# A nanobody against a bacterial VWA domain-containing protein

Target, a bacterial VWA domain-containing protein: MRAFGRWLMLALCLFGLTAGGYHAYLGSHPKKVLVILDTSYPMGAVWEQVPAVLASLAGSRYAVFALASDKGRIHGWQASLELGRAVPYAPRNLKDLRQQLQFPELTEASEIYLITNAPPKEISTSTGWKIIHLEQTH

Starting nanobody (both chains are numbered sequentially): QVQLQESGGGLVQAGGSLRLSCAASGTISSLLFMGWYRQAPGKERELVAGIPAAAGIYYADSVKSRFTISRDNAKNTVYLQMNSLKPEDTAVYYCAALTSDGSARMYWGQGTQVTVSS

This is the structural model for those sequences.
């Protein structure tokens, strides 16, 4: 009886330390999610959707987020995705987007999303990026 | 395929409260987000508060601590409790739902007017 009780207490302590250690590891090694937002003029038709899409991506306790556009970095790693004053303002150019952009988050990210309303044929998909394609409705 | 019906707007004095409701109906098989936008005269529509399916509740900085969004999943209805209202909160409030069926689609309600007098 006493030996079983001691083994049970040791097991509970070990599980607690393991769970606590895993939680601390996840907090110190957050998943790095980069979101690239198409800021071209055609995005004006769906621009009102962008904040809701960003809110839908953000929120994991164990992730940090960076935001960029097709024209460059908007903000670096932080707990939330913040659109700021970004607006659609230039002709679309999504060909070879990975080669066009230069900022550290692009190489540091473990997961990259592209938010666009461009037809799939205008987007390079060879990089393993996840595409969130927006459609205009009502 | 998704229809949204807002209710609860009106005229209220500054410091007062209103509660908006939005009921969703139709084909709601893959809702990613339900929430509230607002549009003041001469301004662009902005996201005020939202409940994502897989993330935490969102609030715009201008309404944090004053507005509370909640959802009744059994009725597919979201509520926006607006307390300590300011004249700057005057706008048409739109319920919005984001769905995914291969592509993201946003659905909008008709809008409900909220007017806060000083």
């Amino acid at each position: 009886m006493r030996a079983f009780g001691r083994w049970l207490m040791l097991a509970l302590c070990l599980f607690g330390l393991t769970a606590g250690g895993y939680h601390a590891y996840l907090g110190s090694h957050p998943k790095k999610v980069l979101v690239i937002l198409d800021t071209s003029y055609p995005m004006g038709a769906v621009w009102e959707q962008v904040p809701a899409v960003l809110a839908s991506l953000a929120g994991s306790r164990y992730a940090v987020f960076a935001l960029a556009s097709d024209k460059g970095r908007i903000h670096g790693w932080q707990a939330s995705l913040e659109l700021g004053r970004a607006v659609p303002y230039a002709p679309r150019n999504l060909k070879d987007l990975r080669q066009q952009l230069q900022f550290p988050e692009l190489t540091e990210a473990s997961e990259i999303y592209l938010i666009t309303n461009a037809p799939p044929k205008e987007i390079s998909t060879s990089t393993g990026w996840k595409i969130i394609h927006l459609e205009q409705t009502h | 395929q998704v229809q949204l019906q807002e209710s609860g707007g009106g005229l209220v004095q500054a410091g007062g409260s209103l509660r908006l409701s939005c009921a969703a109906s139709g084909t709601i098989s893959s809702l990613l987000f339900m929430g509230w936008y607002r549009q003041a005269p001469g301004k662009e529509r902005e996201l005020v508060a939202g409940i994502p399916a897989a993330a935490g509740i969102y609030y715009a900085d201008s309404v944090k601590s004053r507005f509370t969004i909640s959802r009744d999943n059994a009725k597919n209805t979201v509520y926006l409790q607006m307390n300590s209202l300011k004249p700057e909160d005057t706008a048409v409030y739109y319920c919005a739902a984001l769905t995914s069926d291969g592509s993201a689609r946003m659905y909008w309600g008709q809008g409900t007017q909220v007017t806060v007098s000083s």

All structures and effects described here come from computational models, and none has been checked by experiment.

## The CDR loops along the target's helix and strand

The first variant changes L to E at position 32 and S to V at position 103, and is predicted to bind more tightly. In CDR1, binder residue 32 only grazes target S56, before and after. In CDR3, V103 gives up the serine's hydrogen bonds to target H133 and E135 and rests against both instead. Valine favors extended backbones, which may suit a position beside a target strand, but neither substitution is tested alone. Both enter the parent sequence, the best design so far.

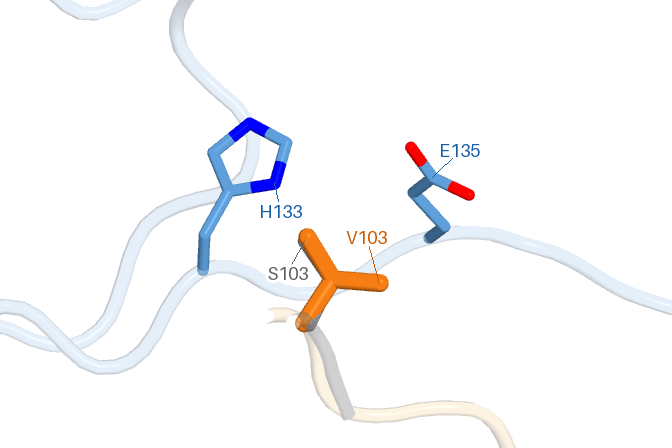
S to V at position 103 beside target H133 and E135, with the old side chain in gray, the new one in orange and target residues in blue. Only one of the repeated predictions is pictured each time, with dashes for its possible hydrogen bonds; some don't hold up in repeat predictions, and the text doesn't count them.

Changing L to R at position 98 and V to P at position 103 brings a large predicted loss. Binder L98 lies against target V53 in the parent, whereas the variant cannot be placed reliably. A charge next to that nonpolar residue could be costly, as could a proline that constrains CDR3. The parent stays.

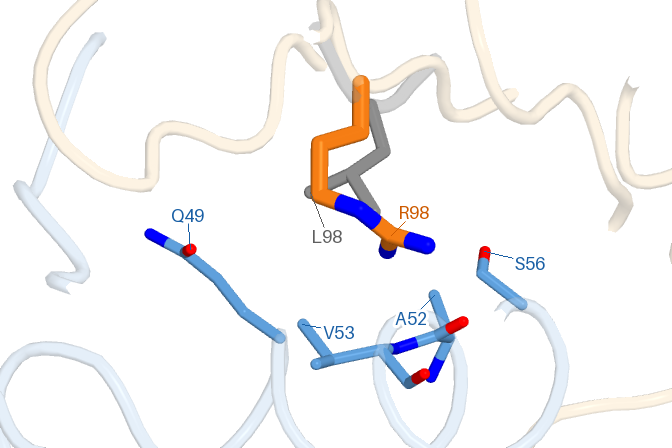
L to R at position 98, overlaid on the parent's pose near target Q49, A52, V53 and S56.

P to L at position 52, with Y to W at position 107, is expected to reduce affinity sharply. In the parent, P52 in CDR2 touches target S56 and Y107 in CDR3 touches target T137. Both replacements are bulkier and may not fit, although no dependable complex emerges to show this. Neither is kept.

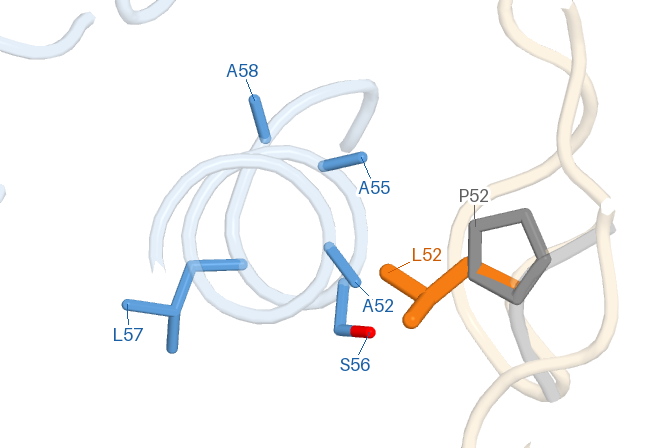
P to L at position 52, overlaid on the parent's pose near target A52, A55, S56, L57 and A58.

With F to L at position 33 and V to T at position 103, predicted binding is greatly reduced, and the pair is dropped. The variant removes the CDR1 ring that covers target A52 and puts a hydroxyl where V103 meets target H133 and E135. Less nonpolar contact is a plausible cause, but the binding mode is uncertain.

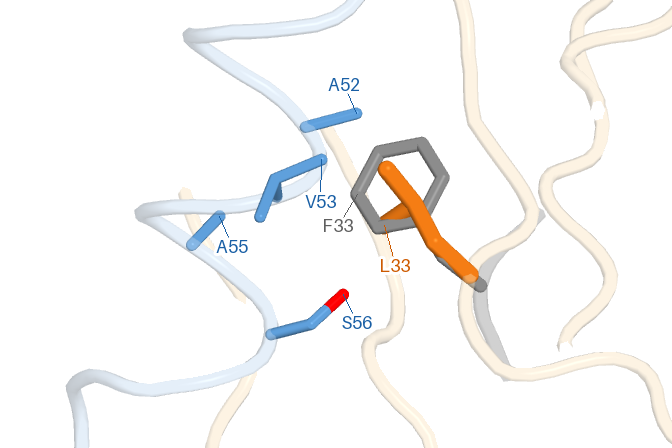
F to L at position 33, overlaid on the parent's pose near target A52, V53, A55 and S56.

## CDR3 and its CDR2 neighbors

R to N at position 105 is predicted to be very harmful and is not kept. Binder R105 forms a salt bridge with target E135 and also touches T137. Asparagine is short and neutral, and the variant has no convincing placement, suggesting that the charge pair helps anchor CDR3.

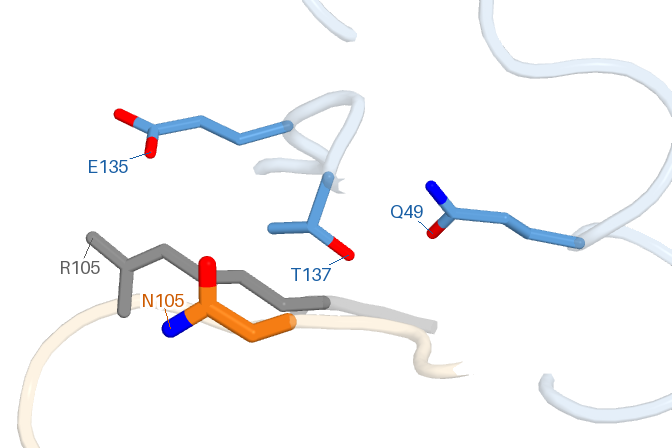
R to N at position 105, overlaid on the parent's pose near target Q49, E135 and T137.

The variant with L to E at position 98 is predicted to bind much more weakly. The leucine's contact with target V53 gives way to an unresolved binding mode. Burying a carboxylate against a nonpolar helix surface would cost it its water without supplying a partner, which may explain the result. L98 stays.

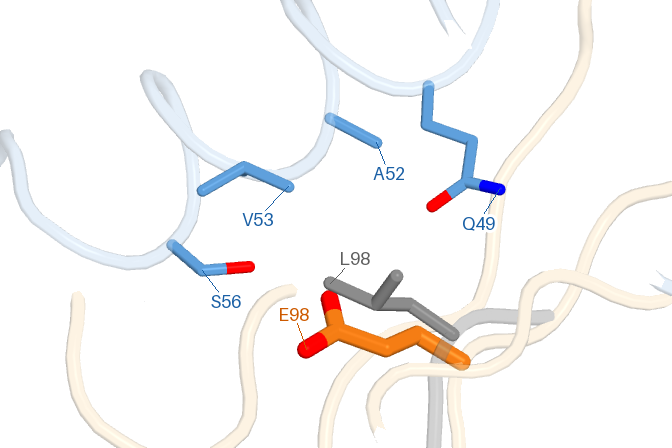
L to E at position 98, overlaid on the parent's pose near target Q49, A52, V53 and S56.

A to G at position 55 and A to R at position 104 together give a predicted gain. Binder residue 55 goes from brushing target A55, S56, A58 and G59 to brushing only G59. R104 retains the backbone-to-backbone hydrogen bonds with target H133 and E135 and extends its side-chain contact from L134 to I132, while binder E32 settles against target S56. The arginine's long aliphatic stem may suit these hydrophobic strand residues, though its share of the gain is unknown. Both substitutions join the parent sequence.

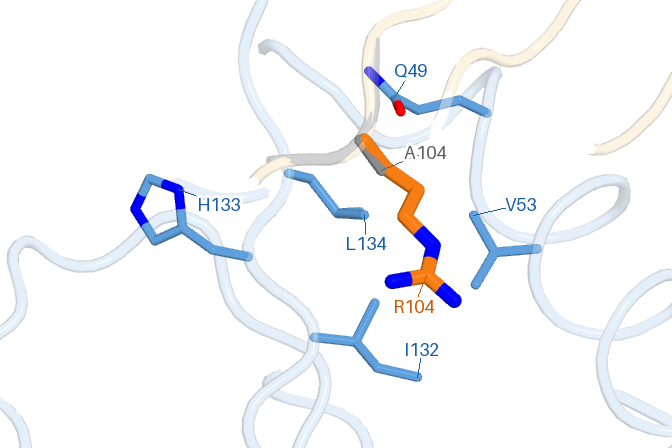
A to R at position 104, with target Q49, V53, I132, H133 and L134.

Combining Y to Q at position 58 with R to A at position 105 is expected to reduce affinity greatly. This takes away both the CDR2 ring resting on target A55 and the salt bridge to target E135, and no reliable complex is found. The lost charge echoes the asparagine variant, so the tyrosine's own contribution remains unclear. The parent is retained.

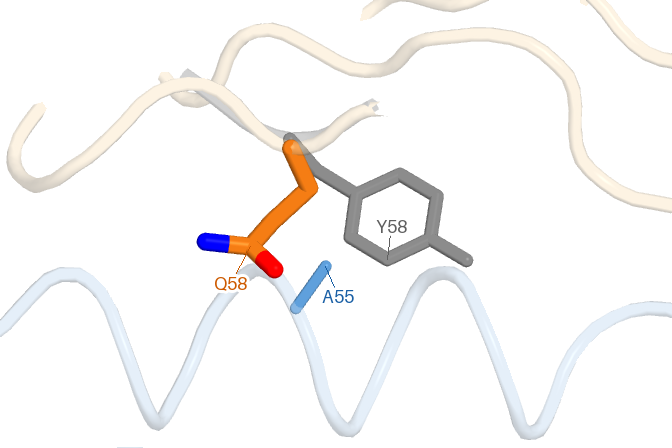
Y to Q at position 58, overlaid on the parent's pose near target A55.

For P to M at position 52 with Y to Q at position 107, the result is a large predicted loss. The parent's contacts at these positions are with target S56 and T137, and the variant's placement is too uncertain to compare. Proline's rigidity may shape CDR2, but both variants that remove it also replace Y107. The pair is set aside.

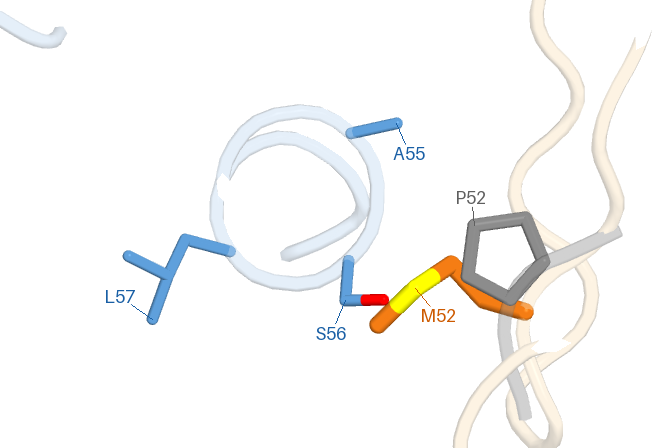
P to M at position 52, overlaid on the parent's pose near target A55, S56 and L57.

A to Y at position 54, together with R to K at position 105, is predicted to weaken binding greatly. Binder Y54 skims target S56, G59 and S60, where alanine skimmed only G59. K105 keeps the salt bridge to target E135 but no longer touches T137. These modest differences do not explain so large an effect, and the parent stays.

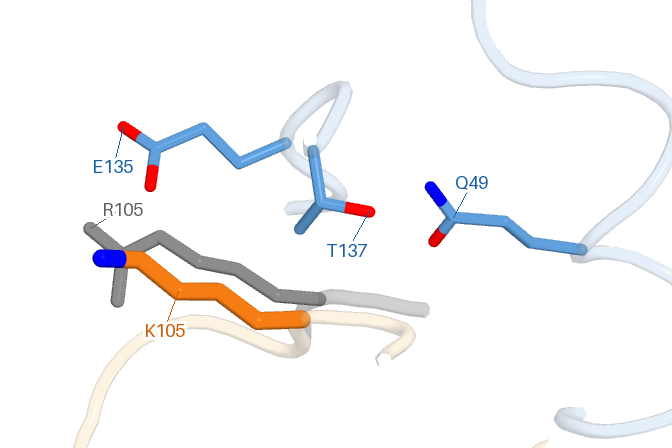
R to K at position 105, with target Q49, E135 and T137.

## CDR3 at the target strand

R to V at position 104 is expected to enhance affinity, and is carried forward. V104 preserves the backbone hydrogen bonds with target H133 and E135 and the contact with L134, but does not reach I132. Elsewhere, framework Y37 gains contact with target A52, and binder E32 eases away from target S56. Reaching I132 thus seems dispensable, and a compact, strand-favoring side chain may better support the backbone pairing.

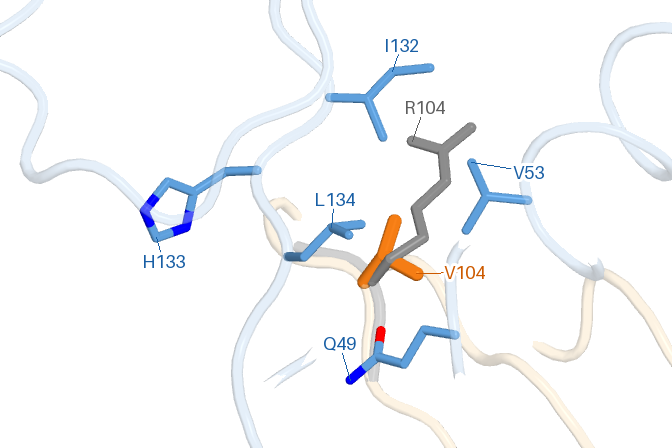
R to V at position 104, with target Q49, V53, I132, H133 and L134.

Predicted binding is much reduced by R to Q at position 105. Q105 hydrogen-bonds to target E135 and touches T137, but the salt bridge is gone, as is the contact of framework W108 with target E48. A neutral hydrogen bond appears to be a poor replacement for the charge pair, so R105 remains.

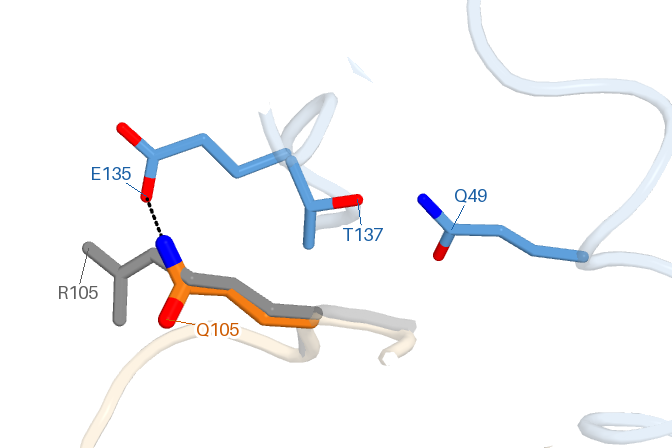
R to Q at position 105, with target Q49, E135 and T137.

L to Y at position 98 with M to R at position 106 is predicted to be very harmful. In the parent, L98 covers target A52 and V53, while M106 touches target Q49 and hydrogen-bonds to T137 through its backbone. The variant docks differently: Y98 meets target V87, P88 and Y89, with a hydrogen bond to the P88 backbone, and R106 meets target Y41. The larger side chains may not fit the original site. Neither is adopted.

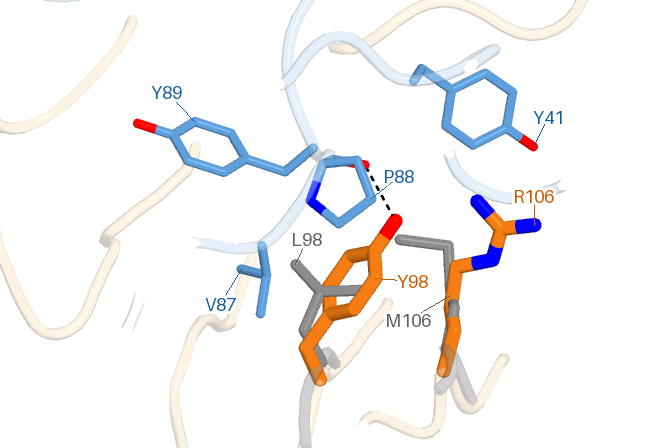
L to Y at position 98 and M to R at position 106, with the parent overlaid on the new pose near target Y41, V87, P88 and Y89.

R to K at position 105, now alone, leaves predicted binding essentially unchanged. K105 maintains the salt bridge to target E135 and adds contact with T137, supporting the idea that a long, positive side chain is what counts. It also points to Y54 as the likelier cause of the earlier paired loss, although the parent has since changed at position 104. Arginine is retained.

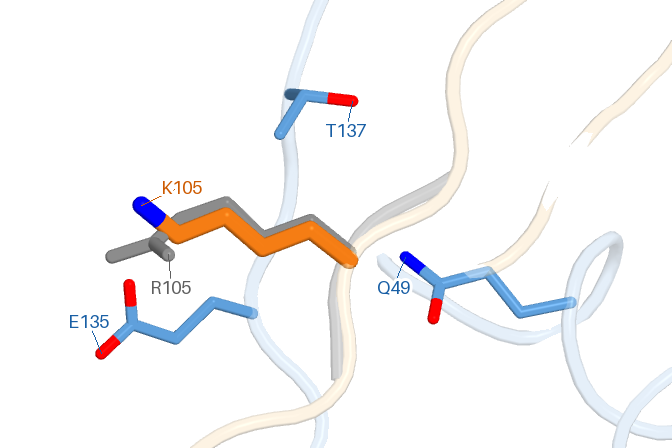
R to K at position 105 as a single substitution, with target Q49, E135 and T137.

## CDR2 and CDR3 along the target helix

G to P at position 55 is predicted to be harmless, with no real gain. Glycine grazes target G59, and proline grazes G59 and S60. Such a peripheral position seems to accept either a flexible or a rigid residue. The parent keeps G55.

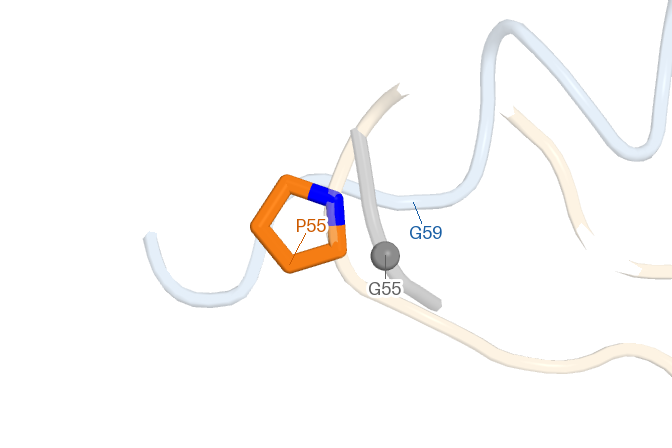
G to P at position 55, beside target G59.

Changing L to N at position 98 and V to I at position 103 gives a large predicted loss, and the variant is discarded. Without a trustworthy complex, it is unclear whether I103 still meets target H133 and E135. Placing polar asparagine where leucine covers target A52 and V53 is the more suspect change, since every replacement of L98 fares badly.

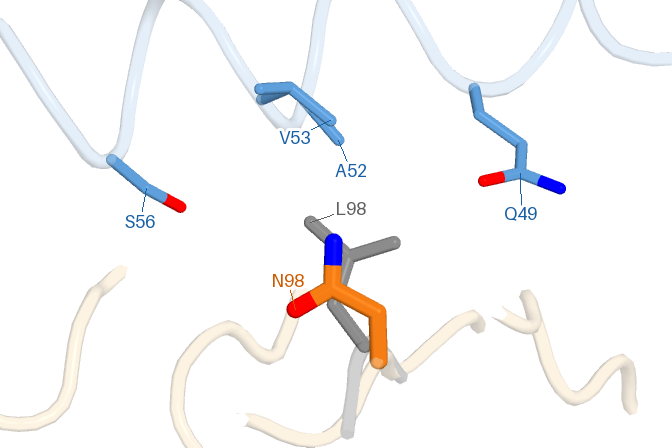
L to N at position 98, overlaid on the parent's pose near target Q49, A52, V53 and S56.

## What the target wants from a binder

The best design carries E32, G55, V103 and V104. Its interface is modelled with confidence, and it is predicted to bind much more tightly than the starting nanobody.

Final sequence: QVQLQESGGGLVQAGGSLRLSCAASGTISSLEFMGWYRQAPGKERELVAGIPAAGGIYYADSVKSRFTISRDNAKNTVYLQMNSLKPEDTAVYYCAALTSDGVVRMYWGQGTQVTVSS

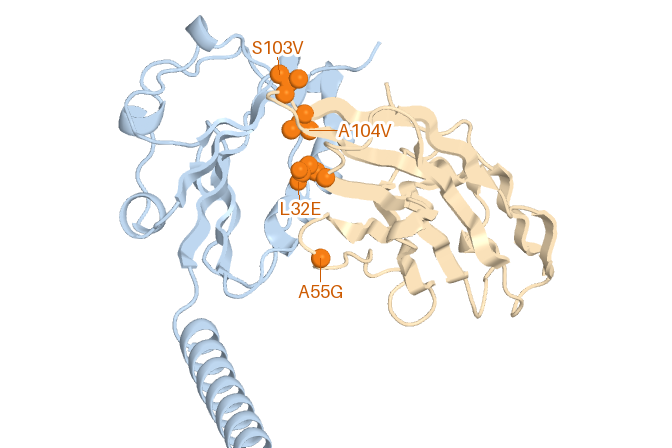
The whole final complex, with the target in pale blue, the binder in pale orange and side chains that differ from the start as orange spheres.

At the target strand, the predictions favor a CDR3 that pairs its backbone with H133 and E135. Valine is the preferred residue tried at binder position 104, beside target L134, and valine at 103 is compatible with this pairing. Position 105 calls for arginine or lysine opposite target E135. Binder M106 and Y107 continue the interface to target T137.

At the helix, the predictions favor leucine at binder position 98, over target A52 and V53. Binder F33, P52 and Y58 cover target A52, S56 and A55 respectively, and are best left in place, though each is changed only alongside another substitution. Framework Y37, L47 and W108, never varied, add contacts with target E48, P51 and A52. Binder position 55 appears tolerant.

The predictions argue against charged or polar residues at binder position 98, neutral residues at 105 and, less certainly, a bulky ring at 54.